Mutating a nanobody against a UPF0102 protein

The target is UPF0102 protein SAMN05421820_110175: MALHNELGKRGEGIAREYLEDAGYRILNVNWKYARAEVDVIAEQGGKLIFVEVKTRTSIDYGHPEDFVDRKKEKQLEFASAAYIEMKNHQGEVRFDIIAIVFENKDLYKINHIEDAFWPS

The starting binder is a nanobody, numbered sequentially along its chain: DVQLVESGGGLVQAGGSLRLSCAASGFTSNDDLMYWGRQAPGKGREWVSGIFPDESDTAYAKSVKGRFTISRDNAKNTLYLQMNNLKPEDTALYYCARFSRDGSLRVYWGQGTQVTVSS

Predicted starting complex, target first:
Amino acid sequence: MALHNELGKRGEGIAREYLEDAGYRILNVNWKYARAEVDVIAEQGGKLIFVEVKTRTSIDYGHPEDFVDRKKEKQLEFASAAYIEMKNHQGEVRFDIIAIVFENKDLYKINHIEDAFWPS
Amino acid sequence: DVQLVESGGGLVQAGGSLRLSCAASGFTSNDDLMYWGRQAPGKGREWVSGIFPDESDTAYAKSVKGRFTISRDNAKNTLYLQMNNLKPEDTALYYCARFSRDGSLRVYWGQGTQVTVSS
Repeated sequence: MALHNELGKRGEGIAREYLEDAGYRILNVNWKYARAEVDVIAEQGGKLIFVEVKTRTSIDYGHPEDFVDRKKEKQLEFASAAYIEMKNHQGEVRFDIIAIVFENKDLYKINHIEDAFWPS
Repeated sequence: DVQLVESGGGLVQAGGSLRLSCAASGFTSNDDLMYWGRQAPGKGREWVSGIFPDESDTAYAKSVKGRFTISRDNAKNTLYLQMNNLKPEDTALYYCARFSRDGSLRVYWGQGTQVTVSS
């Protein structure tokens, strides 16, 4: 497994633990449908949250366009529609980004951006 | 006042074609993702195809790709599904849906139109 994949998998584990500690219930991880993948699907207070986990180093952090990708947004929208249909979810939804910014191999910071993608 | 009304369903022989329509009203935004879903008897709901306001941004479930074509007419606020080479396994209640924000983001559904494909 490539070193980049190991860092990404570690970031996904950090994001899951963060969400659980914050009171979210994890429903799926790495859920795939057609051409899209959702890193984490969680539930809180009847709301369904689709989460994109991004792993960065401190050198990469702070570029706004790194967190906004219209192709990815559209893929997540299609994937979320499929999930909502399969689960017959009747409530609200939200799209979040969790950025895990590694200072070094042992230190990281979490930046949780709620409602990150969807235009109002 | 938001409403989605499907039409164009019916009975068709395998290999045949149908064109479904979905008229939308009461929505204040035209930049929403719209899609078709279906539910076969005794089965769970299935997403079929979606389209953004940019007609070139479409997606299809593997089971219908190459046979179904989604389109929309933004001036008429109408969504379409052209279904070709229909198979008995396409038999289902077909409904249109729209992601829309009215405070919080959520999905709105129509009541559906029945498609029955005989062998």

Every structure here is computed, and every binding outcome is inferred from those structures, with nothing measured.

Q: What does N30T+M34A+F52G+F99L do to the starting nanobody, the first baseline?

A: It is predicted to destabilize the complex greatly. In the baseline, binder F52 rests against target K74, E77 and F78, and binder F99 against target A81, I84 and W118. Binder N30 and M34 make no lasting contact. The candidate cannot be placed reliably, so the loss of two aromatic rings is only a plausible cause.

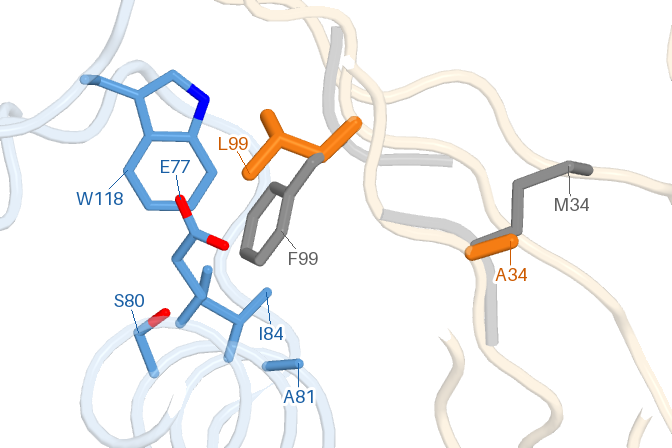
F99L and M34A overlaid on the baseline pose, with old side chains gray, new ones orange, and target residues including A81, I84 and W118 blue. In every panel, a dashed line is a polar contact in that particular model; the description keeps to bonds found in a majority of the models.

Q: How does Y35F+F52E+F99Y+L105Y fare?

A: Strong destabilization is predicted, with no dependable pose. Y35F removes the hydroxyl that hydrogen bonds to target E85, and F52E puts an acid where it could repel target E77. Binder L105 sits against target V93, F95 and W118, a hydrophobic patch where tyrosine may fit poorly. Any of the four mutations could contribute.

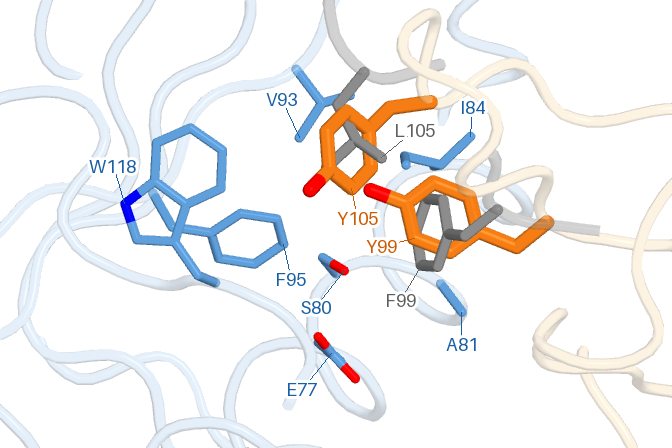
L105Y and F99Y near target I84, V93, F95 and W118.

Q: What about R101I+L105K?

A: This CDR3 pair is predicted to destabilize the complex severely, and its placement is uncertain. Isoleucine cannot keep binder R101's salt bridge to target D115, while L105K brings a charge to the hydrophobic patch. Both appear to mismatch their surroundings.

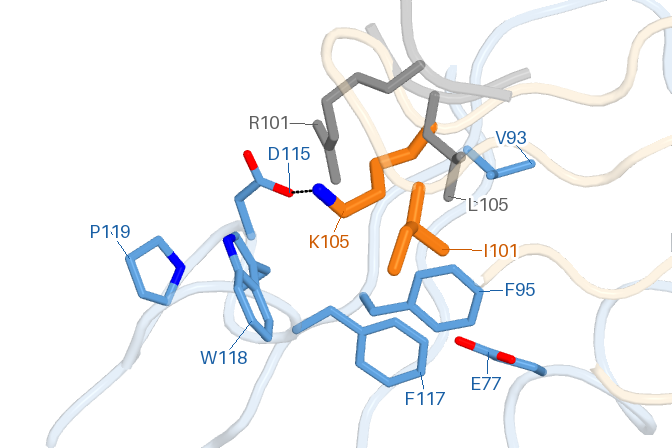
L105K and R101I near target V93, F95, D115 and W118.

Q: What is the effect of L33H+A59V+F99Y+R101L?

A: The complex is predicted to be far less stable, and the binder finds no clear position. In the baseline, binder L33 in CDR1 and A59 in CDR2 both lie against target F78, where a more polar histidine or a bulkier valine may fit less well. F99Y adds a hydroxyl among nonpolar neighbors, and R101L removes the charge that pairs with target D115. Their effects cannot be separated.

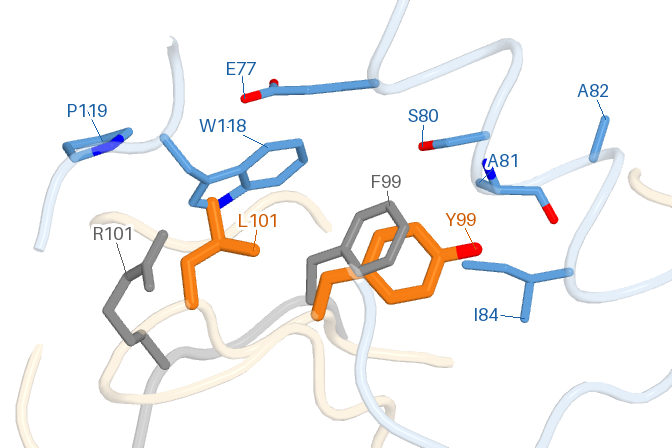
F99Y and R101L overlaid on the baseline pose, near target A81, I84, W118 and P119.

Q: What happens with F52K+S104P?

A: The candidate is predicted to stabilize the complex greatly and becomes the baseline. Binder K52, in CDR2, keeps the ring's packing against target K74, E77 and F78, adding a salt bridge to E77 and a hydrogen bond to the K74 backbone. Lysine's long carbon chain and charged tip seem to suit both jobs. Binder P104 gives up serine's hydrogen bond to target E92 but still lies against it, and may stiffen CDR3. Neither mutation can be credited alone.

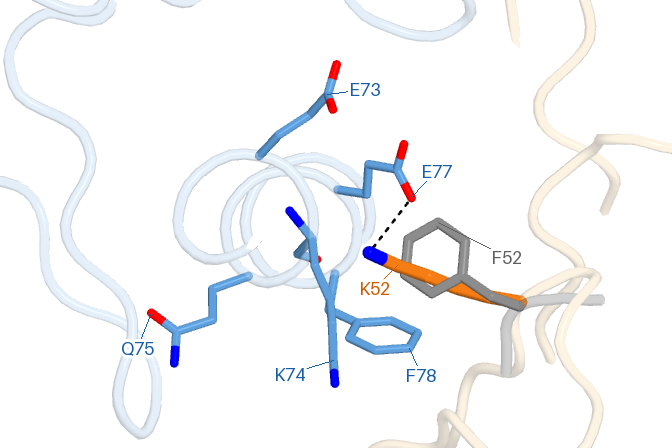
F52K beside target K74, E77 and F78.

Q: With K52 and P104 in the binder, what does F99L+G103P do?

A: It is predicted to destabilize the complex. Binder F99 packs against target I84, V93 and W118, whereas leucine only grazes V93. Binder position 103 has no lasting contact either way, but the salt bridge from binder R101 to target D115 disappears. Reduced packing or a loop reshaped by proline could be responsible.

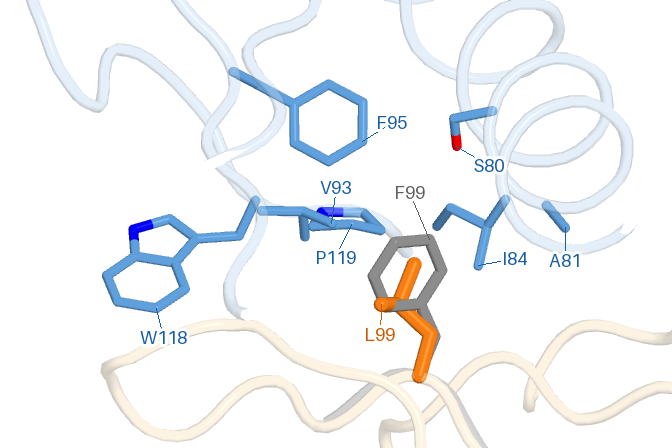
F99L near target I84, V93 and W118.

Q: What comes of L105F+R106L?

A: A large loss of stability is predicted, leaving the pose in doubt. Baseline L105 covers the hydrophobic patch and pairs its backbone with that of target V93, while binder R106 hydrogen bonds to the backbone of target Q90. Phenylalanine is nonpolar but may be too bulky here, and a leucine side chain cannot replace arginine's hydrogen bond.

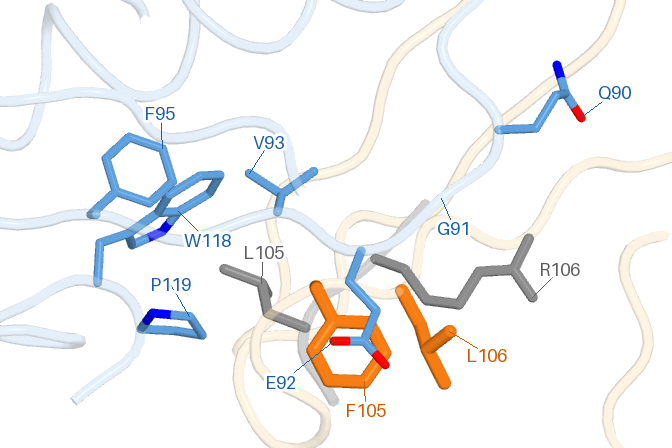
L105F and R106L overlaid on the baseline pose, near target Q90, V93, F95 and W118.

Q: How does M34A+S56T+F99L+P104R compare with the baseline?

A: The prediction is a destabilized complex, although binder L99 keeps the ring's partners and binder R104 gains a salt bridge to target E92. Binder positions 34 and 56 stay out of steady contact. Elsewhere, binder Y35 and W109 lose their hydrogen bonds to target E85, which may outweigh both that bridge and new packing along target H89 to G91.

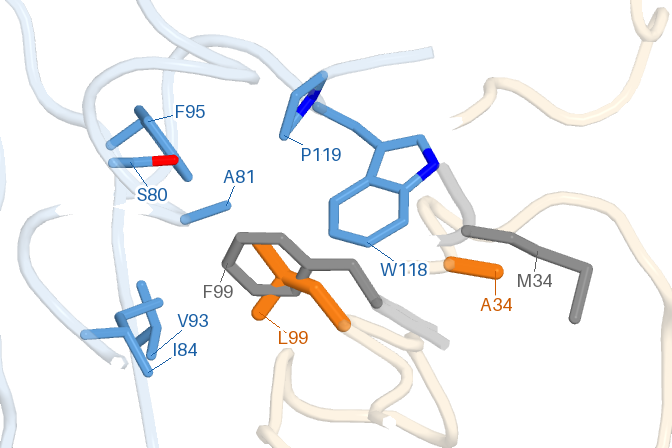
F99L and M34A, with target I84, V93 and W118.

Q: What follows from Y35W+G50Y+I51L+L105Q?

A: The candidate is predicted to destabilize the complex greatly, and it settles in a different pose. Binder position 35 leaves target A81 and E85 for F67. Binder G50 and I51 both brush target F78 in the baseline; now Y50 meets target P64 and L51 has no regular partner. Binder Q105 leaves the hydrophobic patch and hydrogen bonds to target N111 and the E114 backbone. The larger rings and polar glutamine probably suit the original site poorly.

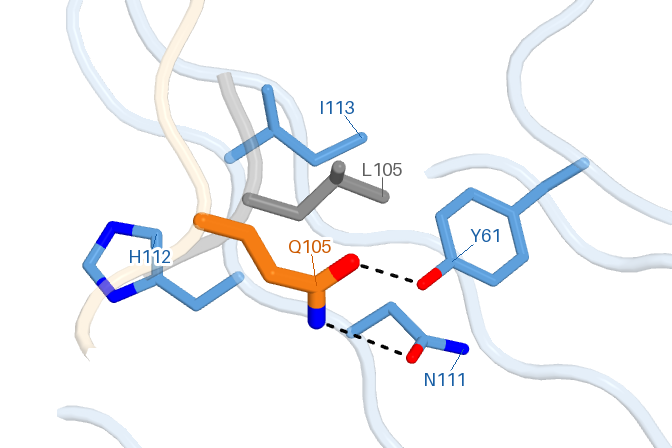
L105Q with the old binder overlaid on the new pose, near target Y61, N111, H112 and I113.

Q: And Y35F+G50V+R106E+V107K?

A: Severe destabilization is predicted, without a trustworthy placement. Y35F again removes a hydrogen bond donor to target E85, and G50V adds bulk beside target F78. Glutamate at binder position 106 cannot donate to the target Q90 backbone, and V107K puts a charge where valine rests on target I84. Each is a possible cause.

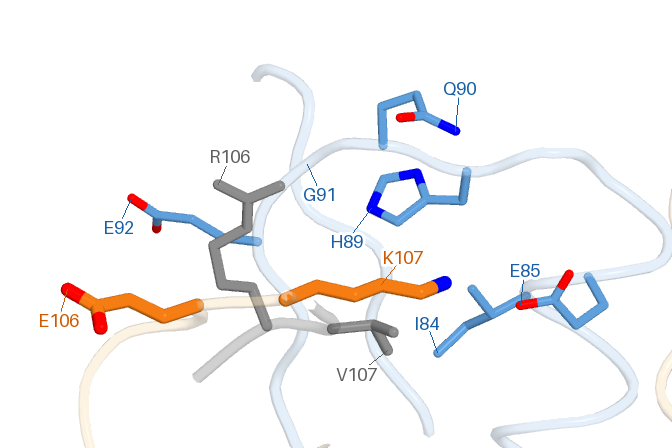
V107K and R106E overlaid on the baseline pose, near target I84, E85, Q90 and E92.

Q: How does N30T+D31S+M34S+E55G turn out?

A: It is predicted to stabilize the complex, and all four mutations join the baseline. None of the old residues makes lasting contact, and of the new ones only S31 brushes target P119 and S120. Binder K52 trades its packing on target K74 and E77 for a hydrogen bond to the S120 backbone. The contacts do not clearly explain the gain, though removing two acids may ease repulsion from this glutamate-rich site.

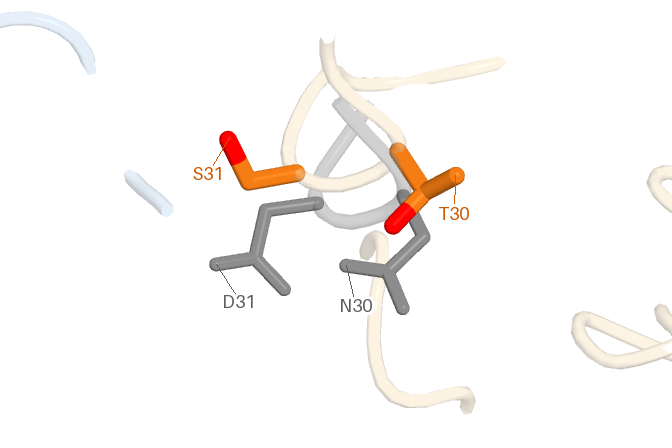
D31S and N30T, with no target residue near enough to be drawn.

Q: On that baseline, what does L33R+R106K do?

A: The pair is predicted to destabilize the complex strongly. Binder R33 gains a salt bridge to target E77 but loses leucine's contact with F78. Binder K106 lies along target G91 and E92 instead of bonding to the Q90 backbone, and binder Y35 and W109 lose their hydrogen bonds to target E85. Once more, a new salt bridge apparently fails to repay what is disturbed.

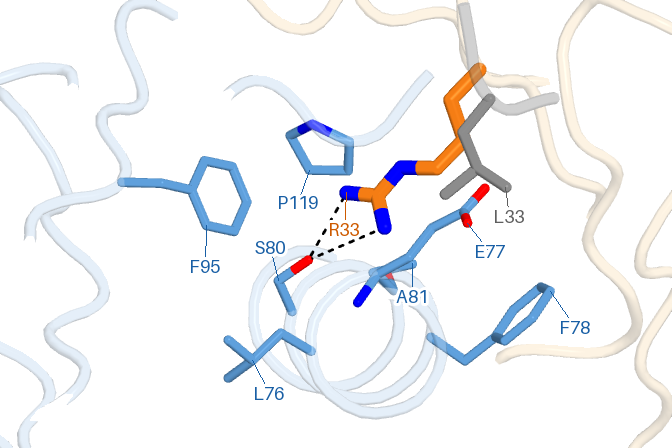
L33R near target E77, F78 and P119.

Q: What about D32Y+I51W+F99L+R101I?

A: Predicted stability falls. Binder I101 rests on target P119 without arginine's salt bridge to D115, and binder position 99 shifts from target A81, I84 and V93 to F95 and W118. Binder position 32 still only grazes target W118, and W51 has no steady partner. The hydrogen bonds from binder K52 to target S120 and binder R106 to target Q90 also vanish, so several losses may add up.

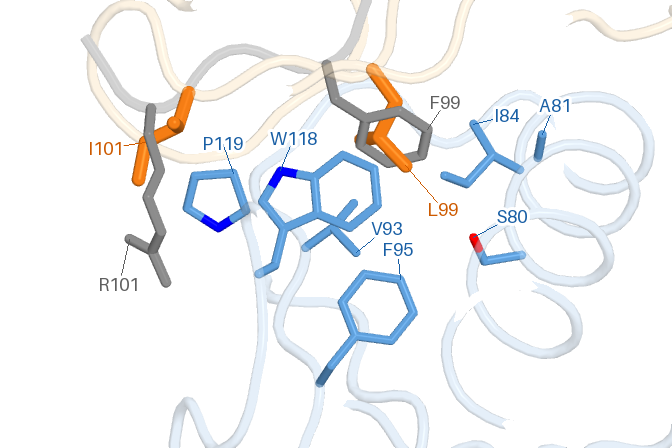
F99L and R101I near target I84, F95, W118 and P119.

Q: How does D57Q+F99T fare?

A: It is predicted to destabilize the complex severely, and no reliable pose emerges. Neutral glutamine cannot keep binder D57's salt bridge to target K74. Threonine is probably too small and polar to replace binder F99 against target A81, I84 and V93. Either change might be enough.

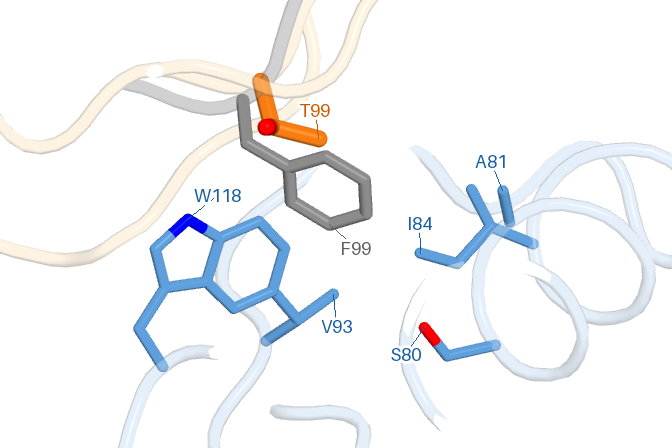
F99T near target A81, I84 and V93.

Q: What happens with L33F+G50M?

A: A much less stable complex is predicted, even though both new side chains find partners. Binder F33 reaches target E77, W118 and P119, and binder M50 meets target E77 and A81, but neither keeps contact with F78. Binder K52, R106 and W109 lose their hydrogen bonds to target S120, Q90 and E85, respectively, while others form to target N88 and G91. The extra bulk may nudge the binder out of its earlier fit.

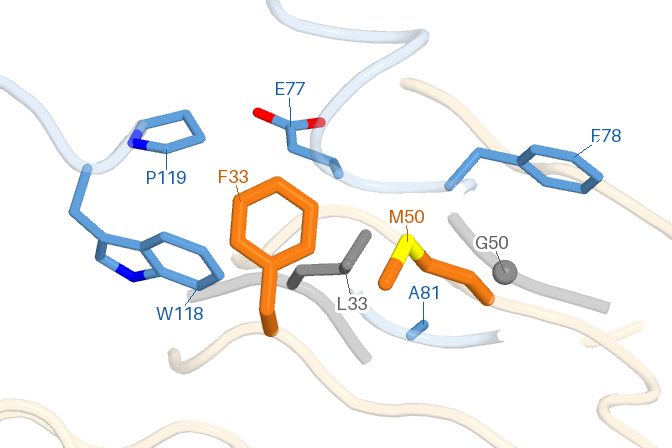
L33F and G50M near target E77, F78, A81 and W118.

Q: What is the effect of L33Y+F99I+L105V+R106H?

A: These mutations are predicted to destabilize the complex greatly, with the binder's position unresolved. L33Y adds bulk beside target E77 and F78, and histidine may not reach the target Q90 backbone as arginine does. Binder I99 and V105 remain nonpolar, but these smaller, beta-branched side chains may leave gaps around target I84, V93 and F95.

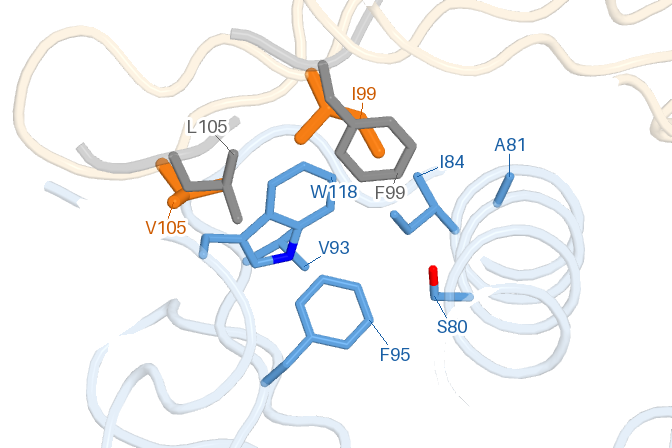
L105V and F99I near target I84, V93, F95 and W118.

Q: How does D32Y+T58V+F99I+R106T compare?

A: Strong destabilization is the prediction. Binder I99 keeps target A81 and I84 but loses V93, and binder T106 rests on target G91 instead of bonding to Q90. Binder position 32 loses its faint contact with target W118, while position 58 still skims target F78. Binder K52 also loses its bond to target S120. New contacts with target E77, N88 and G91 apparently do not compensate.

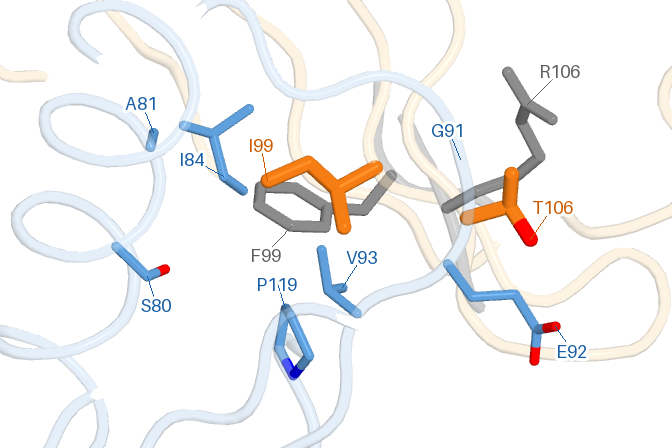
F99I and R106T near target A81, I84, G91 and V93.

The best design overall is the starting nanobody with N30T+D31S+M34S+F52K+E55G+S104P. It is predicted to form a far more stable complex than the start, and its interface is modelled with confidence.

Its sequence is: DVQLVESGGGLVQAGGSLRLSCAASGFTSTSDLSYWGRQAPGKGREWVSGIKPDGSDTAYAKSVKGRFTISRDNAKNTLYLQMNNLKPEDTALYYCARFSRDGPLRVYWGQGTQVTVSS

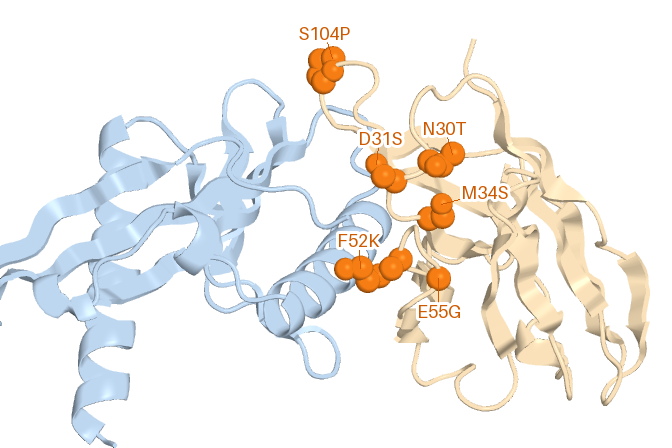
The whole final complex, with the target pale blue, the binder pale orange and side chains that differ from the start as orange spheres.

The predictions favor a nonpolar core of well-matched shape: binder L33, W47 and A59 against target F78, and binder F99, L105 and V107 across target I84, V93, F95 and W118. Around it they favor binder Y35, Y95 and W109 as hydrogen bond donors to target E85, and binder R106 as a donor to the target Q90 backbone. Binder R45, D57 and R101 supply opposite charges for target E85, K74 and D115, respectively.

The predicted gains come with lysine at binder position 52 together with proline at 104, and with small neutral residues at 30, 31, 34 and 55. The predictions argue against extra bulk at binder positions 33 and 50, and against new salt bridges that come at the cost of hydrogen bonds to target E85. Every candidate that replaces binder Y35, F99, R101, L105 or R106 is predicted to be less stable, although the mutations always come in groups, so each position's share remains an inference.